User: The target is a bacterial molybdopterin adenylyltransferase, and the binder is an 88-residue minibinder.

Target sequence: MKSSSFKGITAAVLTVSDSCAKGAREDVSGKALARLLKARGARVLREEIVEDSKKKIAGLLKFIADELKIKLILTTGGTGLSSRDVTPEATKEVIEREAPGIAELLRLEGFRHTKYAVLSRSVAGVRKNTLIINLPGSPRGSAESFEIIADIIPHAFAMISGEGH

Starting binder: NRISPEERRELRRGVAEARALAERARRGVSFLSSEGRREFYARQADRAAELLEEVEDEEEREELLAAIILFLMFYDEAEEEAERRRRR

Predicted complex (target, then binder):
Amino acid sequence: MKSSSFKGITAAVLTVSDSCAKGAREDVSGKALARLLKARGARVLREEIVEDSKKKIAGLLKFIADELKIKLILTTGGTGLSSRDVTPEATKEVIEREAPGIAELLRLEGFRHTKYAVLSRSVAGVRKNTLIINLPGSPRGSAESFEIIADIIPHAFAMISGEGH
Amino acid sequence: NRISPEERRELRRGVAEARALAERARRGVSFLSSEGRREFYARQADRAAELLEEVEDEEEREELLAAIILFLMFYDEAEEEAERRRRR
């Protein structure tokens, strides 16, 4: 599949991880996502690490969307079944319109690599003019997931702006 | 922090066969500890992703993306091994 251009798309990467937030682990996932975004021509304006706290995640998502007006937010981590995995709930609190097909595609295509992809609770949705997409926490998982949905993202922004009709 | 013309030529050759080079590199670092392998794979994934920003040929980009995913997969495997040891 040919790579779509992200020229004109501003982006933020939010790593949700207690261990990364404490400095106990390198944020390989977040760095890889930022690199892949730049390789498609996006402007990566924020790279943040936040602990697994619904309040802090939701607050940061709102700030990036409302105050910084960044178009795309990719999160990595916190999408599993543990009681500490709260990224989907934080995201649902923040979005105004869910885009369930994006998360469905991630699970469907992820299933081709591992049947355990069906356990992901990833969410995608829109807040004002910002598209927020939850990705898995592992470096491979986040990078593969991004590539699965990357070519849809420019069209999603055309729809958000009303240019695609 | 520019790279020399010779270094750039080497990088372009590597990109054309990046997938195969990633597999060869995995075998070449098998003697390292899980921590050493994780550091190596993370560095290689990051370097490959940085190069992707400069590569315009679509076939070369696809090969490079495949190598990035392979290095991250190798990283994940080494991470899982290290995690199992910490739980003992």
């Amino acid at each position: 599949m040919k790579s779509s251009s992200f020229k004109g798309i501003t982006a933020a990467v939010l790593t949700v991880s207690d261990s990364c937030a404490k400095g106990a682990r390198e944020d390989v996932s977040g760095k890889a996502l930022a690199r892949l975004l730049k390789a498609r021509g996006a402007r990566v304006l924020r790279e943040e690490i936040v602990e697994d706290s619904k309040k802090k995640i939701a607050g940061l998502l709102k700030f990036i969307a409302d105050e910084l007006k960044i178009k795309l937010i990719l999160t990595t981590g916190g999408t599993g079944l543990s009681s500490r995995d709260v990224t989907p709930e934080a995201t649902k609190e923040v979005i105004e319109r869910e885009a369930p097909g994006i998360a469905e595609l991630l699970r469907l295509e992820g299933f081709r690599h591992t049947k355990y992809a069906v356990l992901s609770r990833s969410v995608a949705g829109v807040r004002k003019n910002t598209l927020i997409i939850n990705l898995p926490g592992s470096p491979r998982g986040s990078a593969e997931s991004f590539e699965i949905i990357a070519d849809i993202i420019p069209h999603a922004f055309a729809m958000i702006s009303g240019e695609g009709h | 922090n520019r790279i020399s013309p010779e270094e750039r030529r080497e990088l372009r050759r590597g990109v054309a066969e990046a997938r195969a080079l990633a597999e060869r590199a995995r075998r070449g670092v098998s003697f390292l500890s899980s921590e050493g392998r994780r550091e190596f794979y993370a560095r290689q994934a990051d370097r490959a992703a940085e190069l992707l920003e400069e590569v315009e040929d679509e076939e070369e980009r696809e090969e490079l993306l495949a190598a990035i995913i392979l290095f991250l997969m190798f990283y994940d495997e080494a991470e899982e091994e290290a995690e199992r040891r910490r739980r003992r």

Where do they meet?

Expert: The target's site is mostly helical. One stretch presents Val28 and Ala39 among the positively charged Arg25, Lys31, Arg35 and Lys38; another runs from Ser138 to Glu147. The binder's second and third helices lie across them. All structures and binding effects here are computed, not measured. Each step makes swaps in the template, the best binder so far.

User: What happens with Asp46 to Trp, Ile69 to Gln, Met73 to Gln and Tyr75 to Pro?

Expert: Asp46 forms salt bridges with target Lys31 and Arg35; the others touch target Val28, Pro139, Arg140, Ala143 and Glu144. Predicted affinity is much lower, with no reliable placement. Lost charge pairing and a helix-breaking proline are both plausible causes.

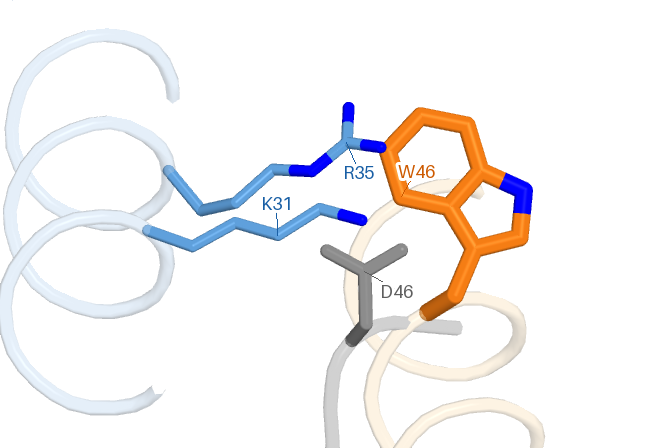
Asp46 to Trp is overlaid on the earlier pose, with the old side chain gray, the new orange, and target Lys31 and Arg35 blue. Here and below, any dashes link polar atoms that lie close in one sampled model; some don't hold up in repeat predictions, and the text doesn't count them.

User: And Ala49 to Phe, Leu52 to Ile, Glu58 to Ala and Leu72 to Ala?

Expert: On the target, Ala49 meets Arg35, Leu52 meets Ala39, Glu58 hydrogen-bonds to Ser3's backbone, and Leu72 covers Pro139 and Arg140. The predicted loss is large and the pose uncertain. Phenylalanine may crowd the interface while alanine at 72 leaves a gap.

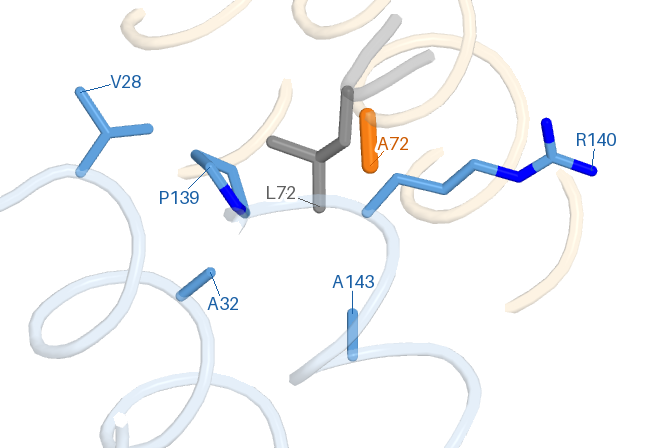
Leu72 to Ala is overlaid on the earlier pose near target Pro139 and Arg140.

User: What about Ala49 to Gln, Leu52 to Phe, Glu53 to Trp and Leu65 to Arg?

Expert: The first three lie along target Arg35, Lys38 and Ala39, while Leu65 rests against target Glu147. Predicted affinity falls sharply. No dependable pose emerges, perhaps because bulkier side chains hold the helices apart.

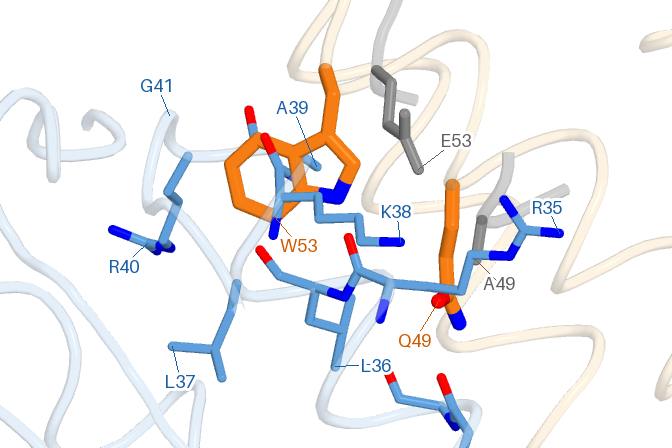
Glu53 to Trp and Ala49 to Gln are overlaid on the earlier pose beside target Arg35, Lys38 and Ala39.

User: Leu52 to Val with Glu53 to Arg?

Expert: Both touch target Ala39, and Glu53 also contacts Lys38 and salt-bridges to Arg35. This brings a large predicted loss, with the binder's position unresolved. Arginine is probably repelled by that positive patch, though the shorter valine could contribute.

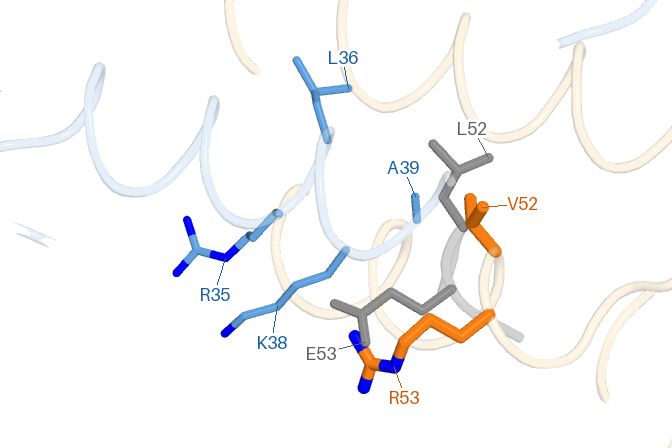
Glu53 to Arg and Leu52 to Val appear with target Arg35, Lys38 and Ala39.

User: How about Ala49 to Thr, Glu53 to Met, Leu72 to Phe and Asp76 to Tyr?

Expert: The first two contact target Arg35; Leu72 lies against target Pro139 and Arg140, and Asp76 hydrogen-bonds to Arg140's backbone. Predicted affinity is far lower, and the new contacts are unclear. Removing two acids while adding bulk may spoil both charge and fit.

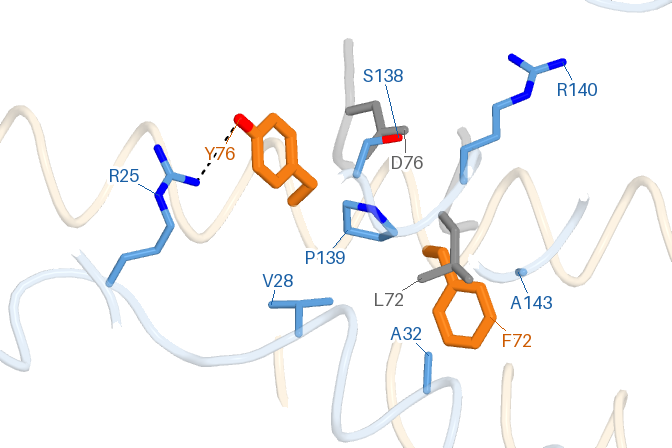
Leu72 to Phe and Asp76 to Tyr are shown with target Ser138, Pro139 and Arg140.

User: What do Ala42 to Tyr and Ile68 to Ala do?

Expert: Ala42 touches target Val28, whereas Ile68 has no lasting target contact. The step gives a large predicted loss and no trustworthy pose. Tyrosine may be too big, or trimming Ile68 may loosen the binder's own fold.

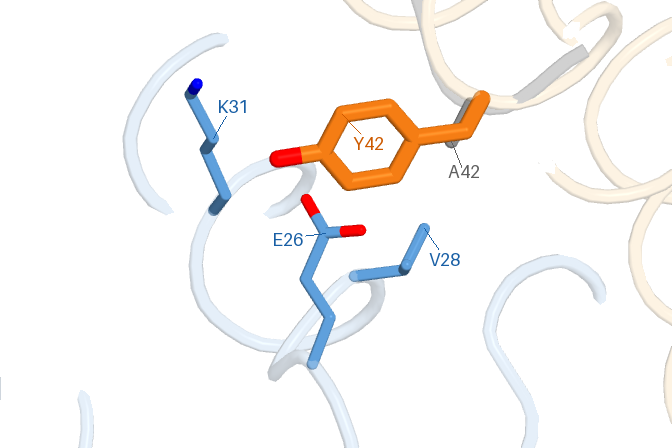
Ala42 to Tyr is overlaid on the earlier pose near target Glu26, Val28 and Lys31.

User: And Glu53 to Met with Arg88 to Gln?

Expert: Glu53 pairs with target Arg35 and touches Lys38 and Ala39; Arg88, at the binder's tail, has no regular target partner. Predicted affinity is much lower. Methionine still meets Lys38 and Ala39 but loses the salt bridge. That suggests the charge matters beyond packing, although the tail swap cannot be excluded.

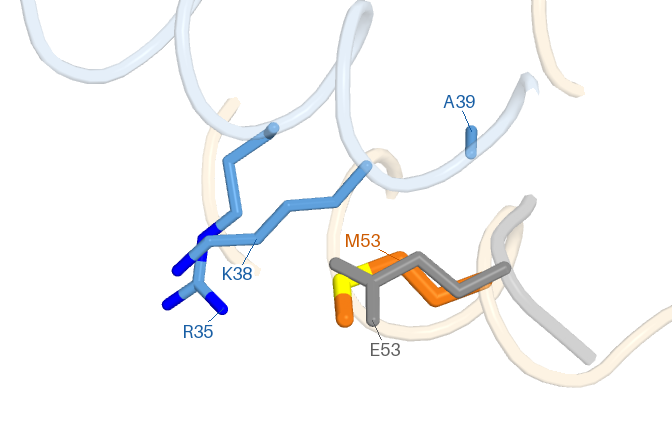
Glu53 to Met is shown beside target Arg35, Lys38 and Ala39.

User: Ala42 to Met with Asp46 to Trp?

Expert: Ala42 sits against target Val28, and Asp46 bridges target Lys31 and Arg35. A large predicted loss follows, without a settled pose. Tryptophan cannot replace those salt bridges, which may explain part of the loss in both steps containing it.

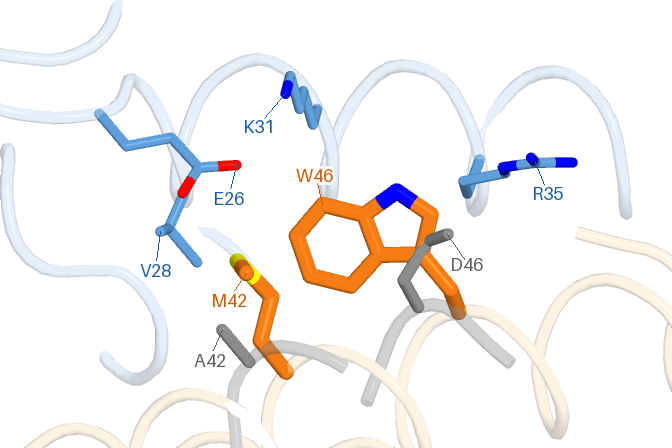
Asp46 to Trp and Ala42 to Met appear with target Val28, Lys31 and Arg35.

User: What about Glu50 to Gln, Glu58 to Pro, Glu59 to Gly and Met73 to Gln?

Expert: On the target, Glu50 touches Arg35, Glu58 bonds to Ser3's backbone and Met73 touches Arg140; Glu59 has no consistent partner. Predicted affinity is higher, so all four swaps enter the template. Both glutamines keep the earlier contacts, Pro58 trades the hydrogen bond for a graze of target Met1 and Lys2, and Gly59 stays uninvolved. These contacts do not explain the gain, and no single swap can take the credit.

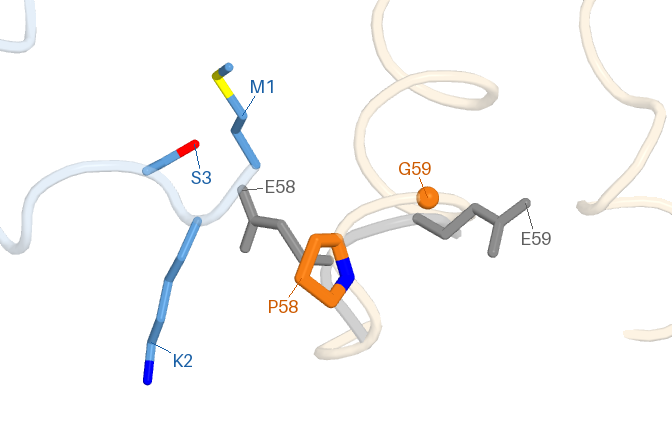
Glu58 to Pro and Glu59 to Gly are shown with target Met1, Lys2 and Ser3.

User: On that template, what do Asp76 to Asn and Arg88 to Gln do?

Expert: Asp76 hydrogen-bonds to the backbone of target Arg140, while Arg88 lacks a stable target contact. Predicted affinity drops steeply. Asn76 only brushes target Ser138, Pro139 and Arg140, suggesting that a neutral amide holds this backbone less well than a carboxylate. However, Arg88 to Gln has now accompanied two losses and could share the blame.

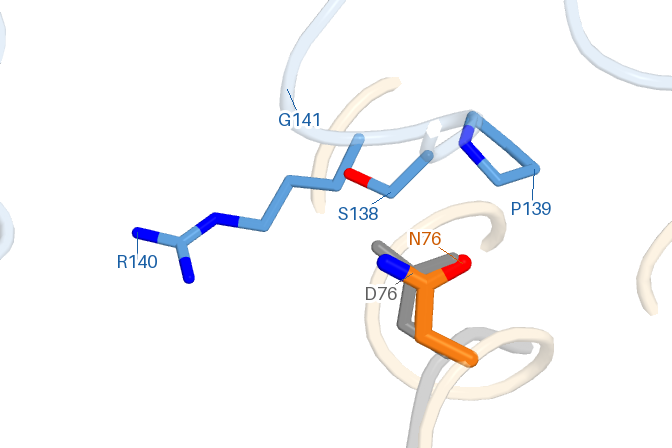
Asp76 to Asn appears beside target Ser138, Pro139 and Arg140.

User: Glu53 to Lys with Leu72 to Asn?

Expert: Glu53 salt-bridges to target Arg35, and Leu72 covers target Pro139 and Arg140. The predicted loss is large, with no clear docking. Reversing a charge and making a hydrophobic contact polar could each be responsible.

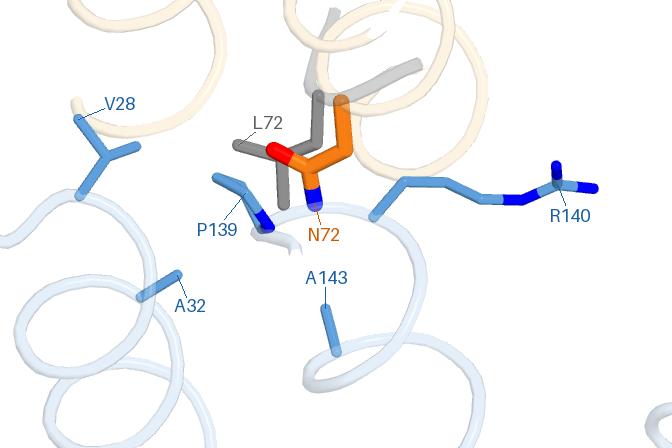
Leu72 to Asn is overlaid on the earlier pose near target Pro139 and Arg140.

User: And Glu53 to Lys with Gln73 to Leu?

Expert: Glu53 has that same salt bridge, and Gln73 leans on target Arg140. Predicted affinity is again far lower and the placement doubtful. The shared lysine, facing a positive patch, is the likelier cause.

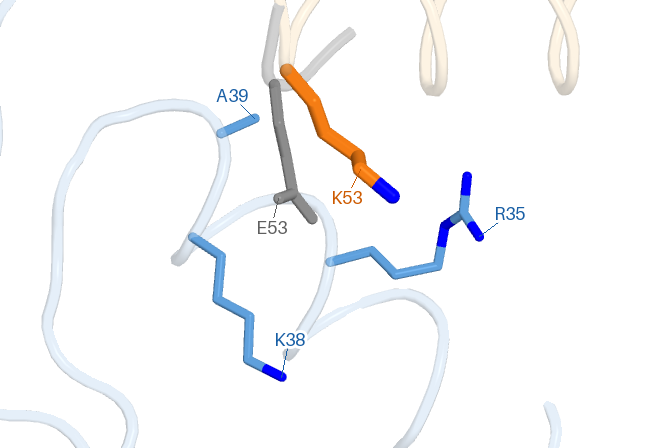
Glu53 to Lys is shown with target Arg35, Lys38 and Ala39.

User: How about Ala49 to Leu, Glu53 to Ile, Leu72 to Met and Asp76 to Gln?

Expert: The first pair engages target Arg35, and the second target Arg140. This is a large predicted loss that leaves no credible pose, possibly because both halves of the interface lose an acid.

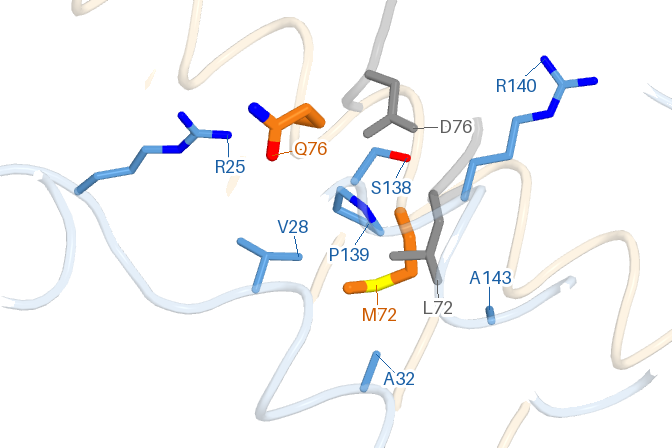
Leu72 to Met and Asp76 to Gln appear with target Ser138, Pro139 and Arg140.

User: What of Asn1 to Ser, Ile3 to Tyr, Gln44 to His and Glu53 to Met?

Expert: Asn1 skims target Arg35 and Glu53 pairs with it; Ile3 and Gln44 make no persistent target contact. Predicted affinity is much lower. The new contacts are uncertain, but the missing acid at 53 is again a reasonable suspect.

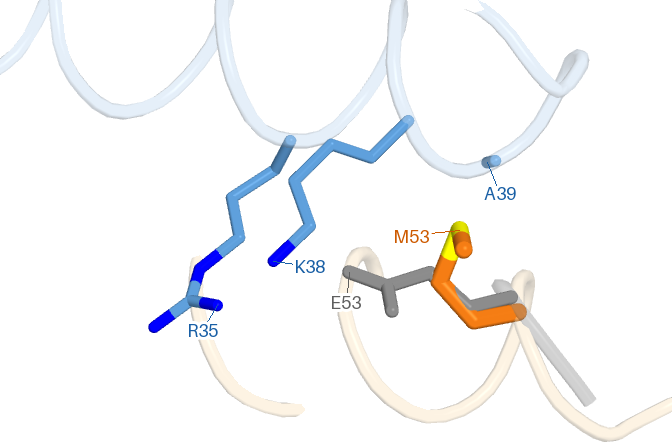
Glu53 to Met is overlaid on the earlier pose beside target Arg35, Lys38 and Ala39.

User: Ala49 to Arg with Pro58 to Leu?

Expert: Ala49 nestles against target Arg35, and Pro58 grazes target Met1 and Lys2. The result is a large predicted loss with no reliable pose. Arginine probably brings too much bulk, as well as positive charge, next to Arg35.

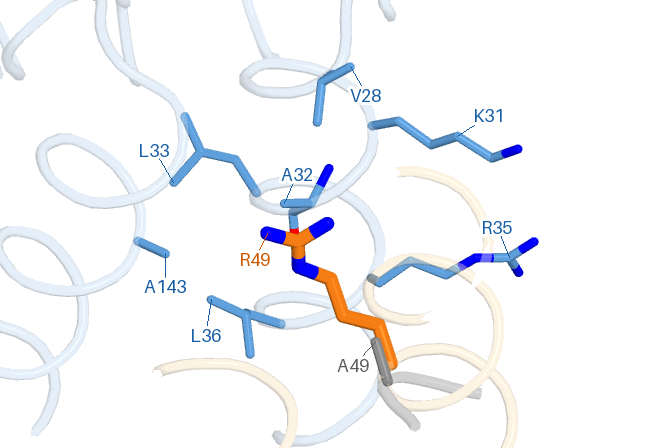
Ala49 to Arg is overlaid on the earlier pose near target Ala32, Arg35 and Leu36.

User: And Ala42 to Val with Pro58 to Asn?

Expert: Ala42 contacts target Val28, while Pro58 lightly meets target Met1 and Lys2. Predicted affinity is about unchanged, so the template stays. Val42 keeps the Val28 contact and Asn58 rests against Lys2. Elsewhere, binder Asp46 loses its packing against target Lys31, and binder Arg86 approaches the like-charged target Arg25. Small benefits and costs may cancel.

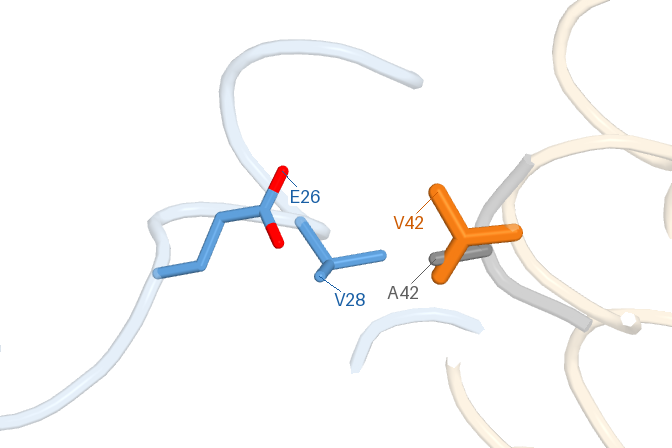
Ala42 to Val is shown with target Glu26 and Val28.

User: What happens with Ile69 to Leu and Leu70 to Glu?

Expert: In the template, Ile69 lies against target Arg140, Ala143 and Glu144; Leu70 has no sustained target contact. There is a predicted gain, and both swaps are kept. Leu69 retains that packing and adds a backbone hydrogen bond to Arg140, which Glu70 just reaches. Binder Asp76 also gains a hydrogen bond to target Ser138 and packing against Arg140. Leucine may seat the helix better, and glutamate may attract the arginine, but their effects are not separated.

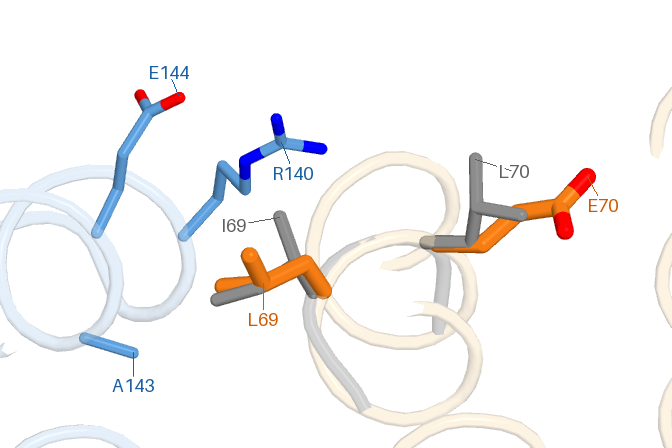
Ile69 to Leu and Leu70 to Glu appear with target Arg140, Ala143 and Glu144.

User: Which design is best overall?

Expert: The current template, whose predicted affinity is far higher than the starting binder's. It carries Glu50 to Gln, Glu58 to Pro, Glu59 to Gly, Ile69 to Leu, Leu70 to Glu and Met73 to Gln.

Final binder: NRISPEERRELRRGVAEARALAERARRGVSFLSSEGRREFYARQADRAAQLLEEVEDPGEREELLAAILEFLQFYDEAEEEAERRRRR

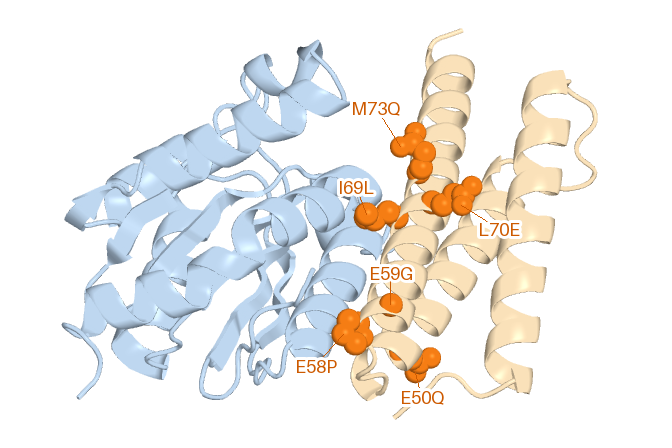
The final complex shows the target in pale blue and the binder in pale orange, with side chains that differ from the start as orange spheres.

User: So what does this target want from a binder?

Expert: The predictions favor binder acids facing the target's positive residues: Asp46 with Lys31 and Arg35, Glu53 with Arg35, and Glu79 with Arg25. Binder Asp76 supplies hydrogen bonds to target Ser138 and the Arg140 backbone, and binder Arg61 to the Ala39 backbone, though Arg61 and Glu79 are never varied.

For packing, they favor binder leucines at 52, 65, 69 and 72, tyrosine at 75, alanine at 49, and something small at 42, where valine seems tolerated. Glutamine fits at 50 and 73.

They argue against removing the acids at 46, 53 or 76, placing positive charge near target Arg35, adding large side chains at 42 or 49, and replacing Leu72. Because every step combines swaps, these preferences are inferences, with Glu53 the most repeatedly supported.